User: The target is a helix-turn-helix transcriptional regulator from Corynebacterium matruchotii. What site does this 74-residue minibinder cover?

Target: MESPDLIALRRMLGRAIKQARVQAQLSQAEVARRMNVPQSWVSNVETAVRRIDVVEAWMLADILGVDLTDLRSFVMNDEDKNIDS

Starting binder: MSYDELLRRLEEKIREKYGPEMQERMIRVVRKFVEKMKKGIDFVEFLVALVEESIKEGVSDEVLLRVFLDVLLQ

In silico complex, binder last:
Amino acid sequence: MESPDLIALRRMLGRAIKQARVQAQLSQAEVARRMNVPQSWVSNVETAVRRIDVVEAWMLADILGVDLTDLRSFVMNDEDKNIDS
Amino acid sequence: MSYDELLRRLEEKIREKYGPEMQERMIRVVRKFVEKMKKGIDFVEFLVALVEESIKEGVSDEVLLRVFLDVLLQ
Repeated sequence: MESPDLIALRRMLGRAIKQARVQAQLSQAEVARRMNVPQSWVSNVETAVRRIDVVEAWMLADILGVDLTDLRSFVMNDEDKNIDS
Repeated sequence: MSYDELLRRLEEKIREKYGPEMQERMIRVVRKFVEKMKKGIDFVEFLVALVEESIKEGVSDEVLLRVFLDVLLQ
């Protein structure tokens, strides 16, 4: 199993956050309001333009109704390396 | 909450929940992670380092992350 580089892992995190938000039926604007940030902040996180720290990841997970360990599992799941597109 | 206070709470939670051998391993790991957080690494960099250190100490990175959550969600 090859570890993806950090860029790929950050893109995986952005996708996981977006998926969790859509599943929770929340808009980017609504998440941004709860985080007390501009909507572009959320968009930039979801597209991996913006990096987030552990505290921000925890806050997002709480808002989105997912466990932080679910985000960790999604990001660290290397099974997708064979179908990486 | 400051990183020094975060560390103290993490160590306290670990001492409350785990026996001496596991405590020592987990505390070594969380000290390194708090030091990395102070230096401004992002969440992905933290997760990679957590996996690496957890393997070295024989403690699940998911367990360690759960301890972080328990402290942060109090």

Advisor: A mostly helical surface, where target Leu9, Leu13, Val54, Trp58 and Leu68 offer nonpolar packing, and Arg10, Arg51, Asp67 and Arg72 supply charges. The binder meets it mainly with helices 3 and 4. All structures and binding changes here are computed from modelled interfaces rather than measured.

User: With the starting binder as the baseline, is there any binding penalty from L73W?

Advisor: None is predicted, and no bonus either. Binder Leu73, in helix 4, rests against target Trp58, and tryptophan does likewise. The larger ring finds no additional partner, and leucine stays.

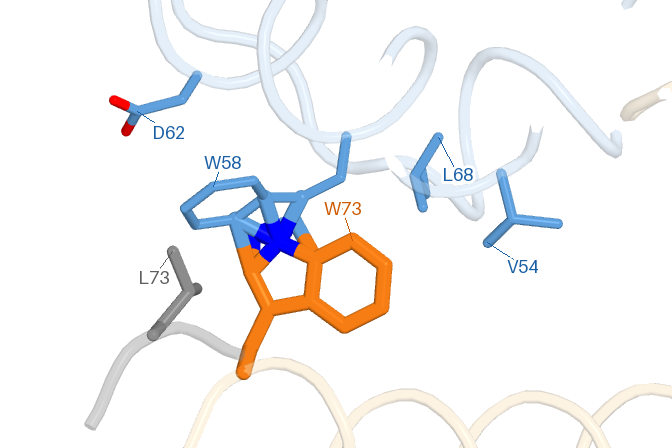
L73W near target Trp58 and Leu68, with the old side chain gray, the new one orange and target residues blue. Only one of the repeated predictions is pictured each time, with dashes for its possible hydrogen bonds; the description keeps to bonds found in a majority of the models.

User: I'm deciding whether to order R66Q. Does it bind better or worse than the baseline?

Advisor: Neither; it is predicted to be about the same. Binder Arg66, in helix 4, forms a salt bridge with target Asp67, while glutamine has no stable contact. That bridge apparently contributes little, perhaps because water competes for both charges.

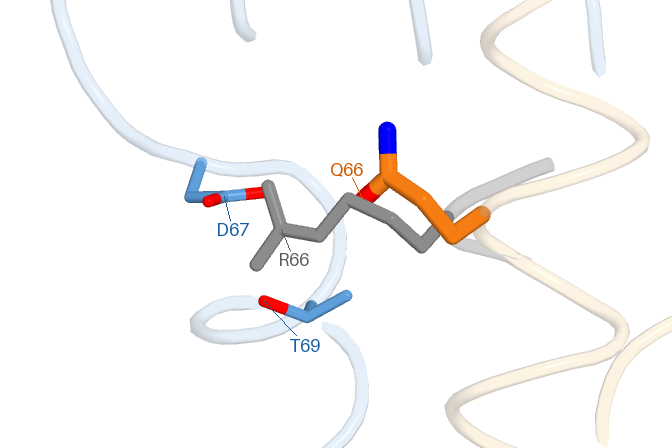
R66Q beside target Asp67 and Thr69.

User: Suppose someone swaps in D42S. Is that an upgrade?

Advisor: No, more of a wash in the model. Binder Asp42, in the loop before helix 3, pairs with target Arg10 and Arg51. Serine only grazes target Arg51, Ile52 and Asp53, and binder Glu45 also loses its bridge to target Arg10. New packing between binder Met37 and target Val54 may partly compensate.

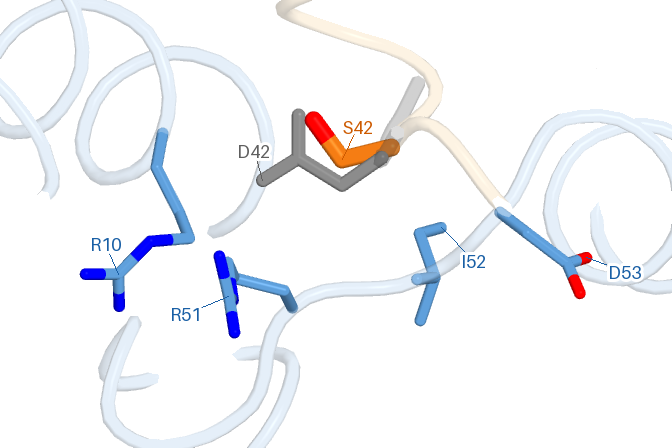
D42S with target Arg10, Arg51, Ile52 and Asp53.

User: For my report, what is the expected effect of R66N?

Advisor: Essentially no effect on binding is expected. The short, neutral asparagine gives up the bridge to target Asp67 and merely brushes Thr69, again suggesting that the binder can spare this charge pair.

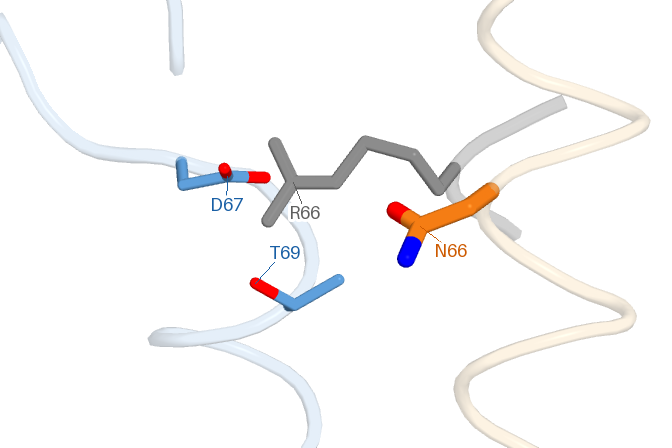
R66N near target Asp67 and Thr69.

User: Does F43K carry a binding penalty?

Advisor: Yes, a predicted penalty. Binder Phe43, in helix 3, nestles among target Leu13, Ile52, Asp53, Val54, Ala57 and Leu68, and shares a backbone hydrogen bond with Ile52. The lysine variant cannot be placed reliably, so its contacts are unknown. The likely cost is burying a charge in a largely nonpolar pocket.

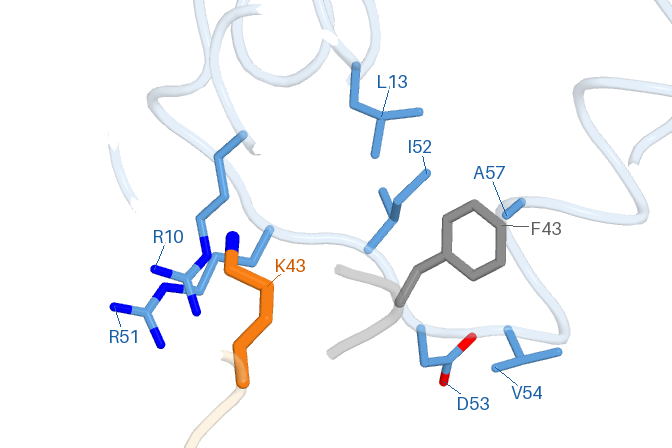
F43K laid onto the baseline's pose, among target Leu13, Ile52, Val54 and Ala57.

User: Would V44S bind better or worse than the baseline?

Advisor: Worse; predicted binding drops. Binder Val44, in helix 3, touches target Leu9, Arg10 and Leu13, whereas serine retains only Leu9. A small hydroxyl group probably covers this leucine patch less well than valine's branched hydrocarbon.

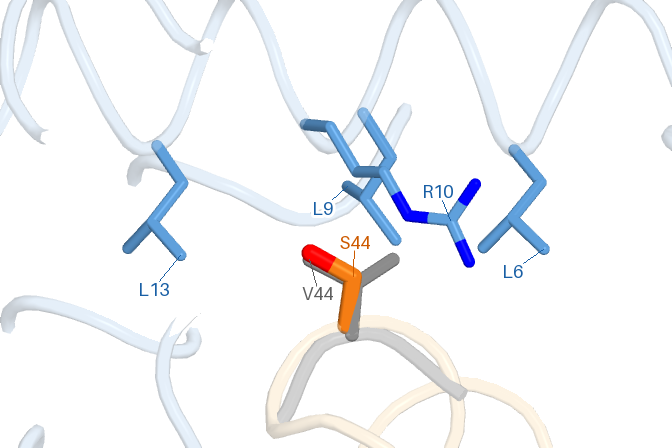
V44S facing target Leu6, Leu9, Arg10 and Leu13.

User: Would swapping in D42Y be an upgrade?

Advisor: No, computed binding is about level. Tyrosine forfeits aspartate's two salt bridges but lies against target Arg51 and Ile52, while binder Glu45 gains a bridge to target Arg51. These exchanges may roughly cancel.

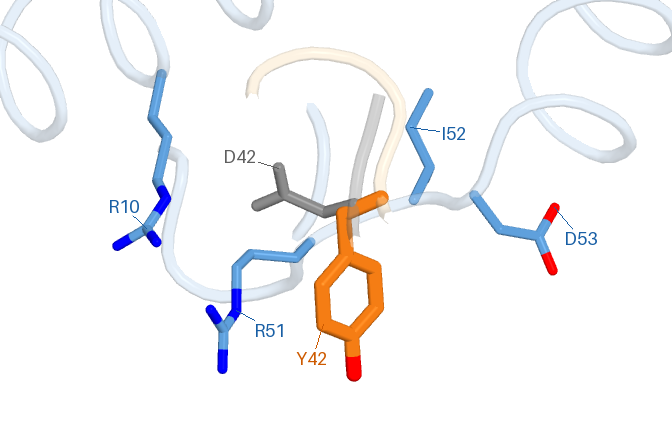
D42Y alongside target Arg10, Arg51 and Ile52.

User: In short, what should I expect from D42M+D61I?

Advisor: It is expected to diminish binding greatly. Binder Asp42 bridges to target Arg10 and Arg51, and binder Asp61, in helix 4, to target Arg72. Neither nonpolar replacement can pair with arginine, and no dependable bound arrangement emerges. Losing both acids may be too much, although this step cannot separate the substitutions. The starting binder remains the baseline.

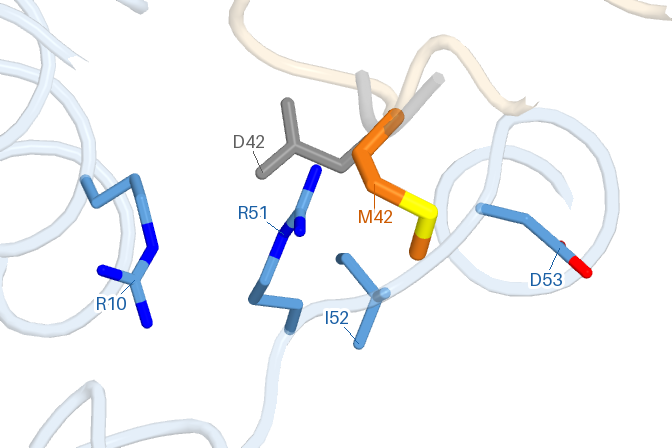
D42M near target Arg10 and Arg51.

User: Any penalty from F43Y?

Advisor: None predicted, nor any bonus. Tyrosine keeps the backbone hydrogen bond to target Ile52 and all of phenylalanine's packing partners except Asp53. Set beside the lysine result, this suggests the pocket suits an aromatic ring and tolerates an added hydroxyl. Phenylalanine stays.

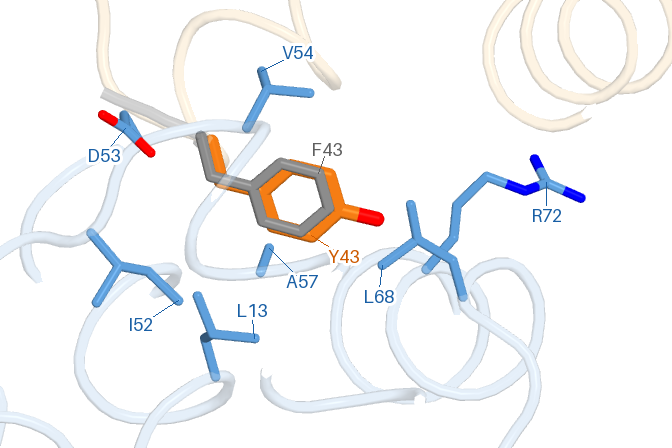
F43Y among target Leu13, Ile52, Val54, Ala57 and Leu68.

User: If I order L73Q, should it bind better or worse?

Advisor: Better; predicted binding improves, and L73Q joins the baseline. Glutamine leans on target Trp58 as leucine does, while binder Phe43 loses packing against target Ile52 and Asp53. These contacts don't explain the gain, though an amide might suit a partly exposed position.

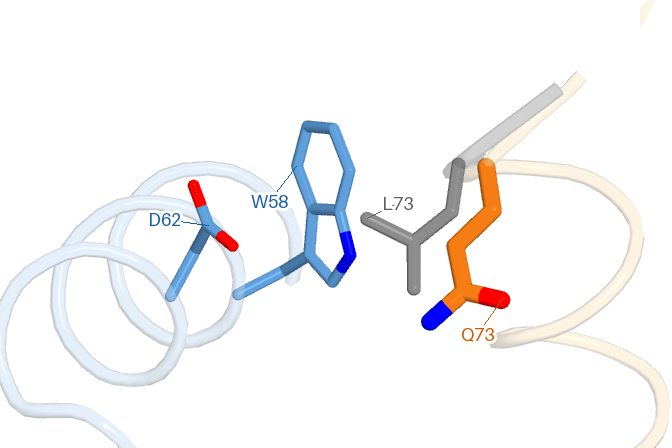
L73Q beside target Trp58 and Asp62.

User: Suppose L69E goes in next. Is that an upgrade?

Advisor: Yes, a large predicted upgrade, and it is carried forward with L73Q. Binder Leu69, in helix 4, contacts target Leu68. Glutamate keeps that contact, adds packing against target Asp67 and accepts a hydrogen bond from the Leu68 backbone, which leucine's side chain cannot do. Binder Glu62 also gains packing and a salt bridge with target Arg72. Together these plausibly outweigh repulsion from the nearby target Asp67.

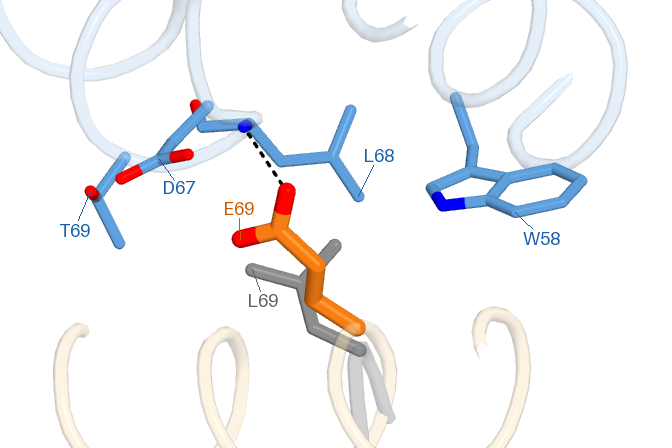
L69E with target Asp67, Leu68 and Thr69.

User: What is the expected effect of D61H+Q73N?

Advisor: It is expected to diminish binding, so neither is kept. Binder His61 replaces the salt bridge to target Arg72 with a hydrogen bond and packing. Binder Asn73 stays against target Trp58 and adds a hydrogen bond to it. The new contacts may not repay the lost charge pair, but either substitution could be responsible.

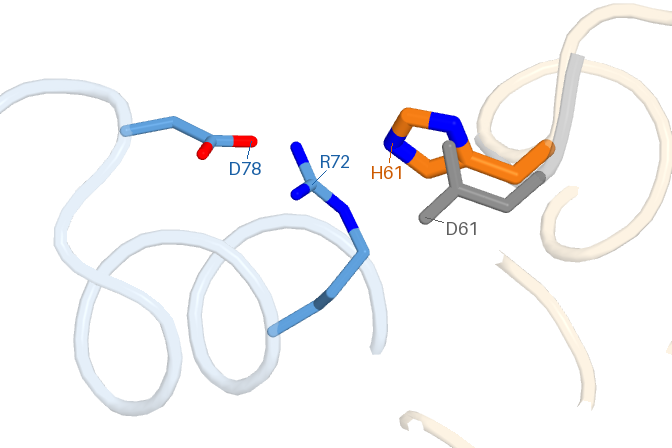
D61H near target Arg72 and Asp78.

User: Is there a binding penalty from R66K+Q73L?

Advisor: Yes, a heavy one in the model. Binder Arg66 now both bridges to target Asp67 and hydrogen-bonds to Thr69; lysine holds neither. Binder Leu73 still touches target Trp58 but undoes the favorable L73Q. That reversal plausibly contributes, though each substitution's share is unresolved. The baseline stands.

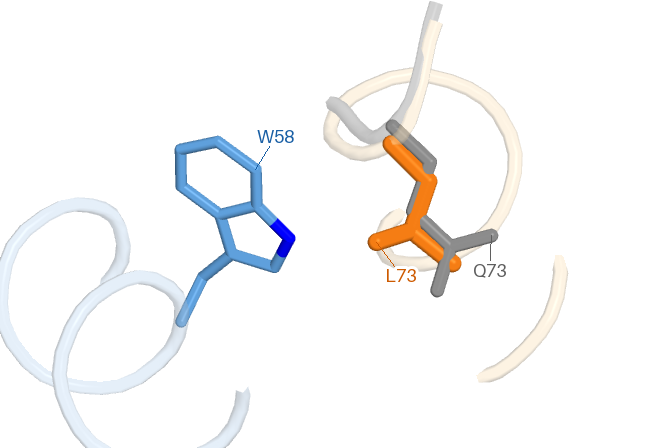
Q73L against target Trp58.

User: I'm considering V44D+L72W. Better or worse than the baseline?

Advisor: Far worse; predicted binding drops sharply. Binder Asp44 touches target Leu6 and Leu9 and bridges to Arg10, but loses valine's contact with Leu13. Meanwhile binder Asp42 and Glu45 lose their own bridges to that arginine. In helix 4, binder Trp72 keeps leucine's contact with target Trp58 and adds Met59. An acid on the leucine patch is a plausible culprit, in line with V44S, but the bulky tryptophan may also matter.

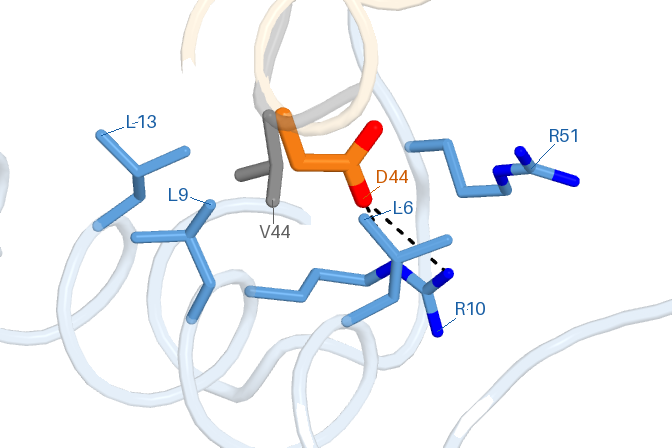
V44D among target Leu6, Leu9, Arg10 and Leu13.

User: Would G19P+R66F be an upgrade?

Advisor: Yes, a predicted upgrade, and both enter the baseline. Binder position 19 lies in a loop, with no lasting target contact as either glycine or proline. Binder Phe66 has none either, giving up arginine's links to target Asp67 and Thr69. The contacts leave the gain unexplained. Proline might stiffen the loop, but neither substitution can be credited alone.

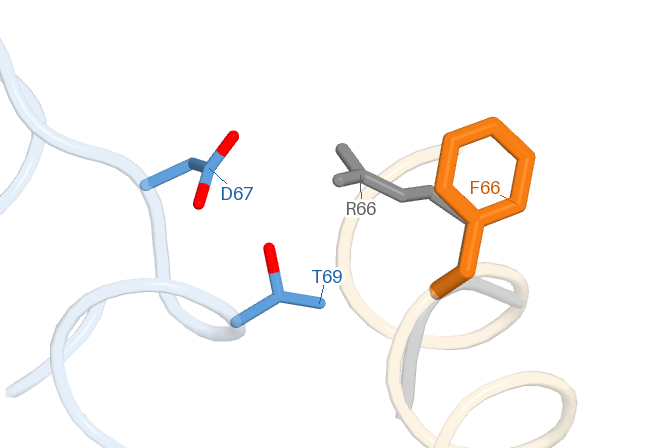
R66F near target Asp67 and Thr69.

User: What effect should my report give for E62D+L65F?

Advisor: It is expected to diminish binding greatly. Both positions are in helix 4. The shorter binder Asp62 keeps the salt bridge to target Arg72 but loses glutamate's packing there. Binder Phe65 touches target Leu68, Thr69 and Arg72, as leucine does. Elsewhere, binder Phe43, Glu69 and Gln73 lose packing against target Leu71, Asp67 and Trp58, respectively. The pair may therefore shift how the binder sits.

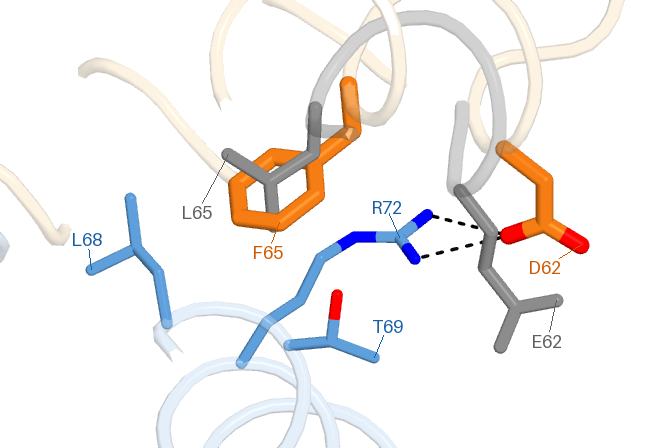
E62D+L65F with target Leu68, Thr69 and Arg72.

User: Which design ranks best overall, and what does this target want from a binder?

Advisor: The best carries G19P+R66F+L69E+L73Q. Its predicted binding is far better than the starting binder's, and its interface is modelled with confidence.

Final binder: MSYDELLRRLEEKIREKYPPEMQERMIRVVRKFVEKMKKGIDFVEFLVALVEESIKEGVSDEVLLFVFEDVLQQ

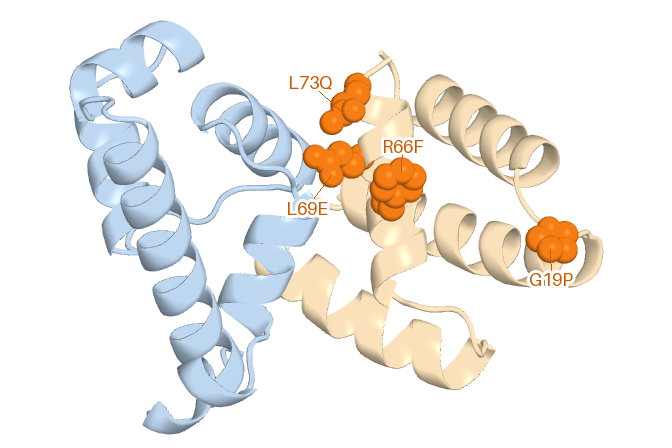
The whole final complex, with the target pale blue, the binder pale orange and side chains that differ from the start as orange spheres.

The predictions favor a nonpolar center on helix 3: an aromatic ring at binder position 43 for the pocket around target Leu13, Val54 and Leu68, and valine at 44 for target Leu9 and Leu13. On helix 4, they favor glutamate at 69 to reach the backbone of target Leu68, and glutamine at 73 beside target Trp58. The best design also keeps binder Asp61, Glu62 and Leu65 around target Arg72, although the evidence for these comes from paired substitutions.

Binder position 42 tolerates serine or tyrosine, and position 66 needs no salt bridge. The predictions argue against lysine at 43, small polar residues at 44, removing the acids at 42 and 61 together, and shortening 62 while enlarging 65.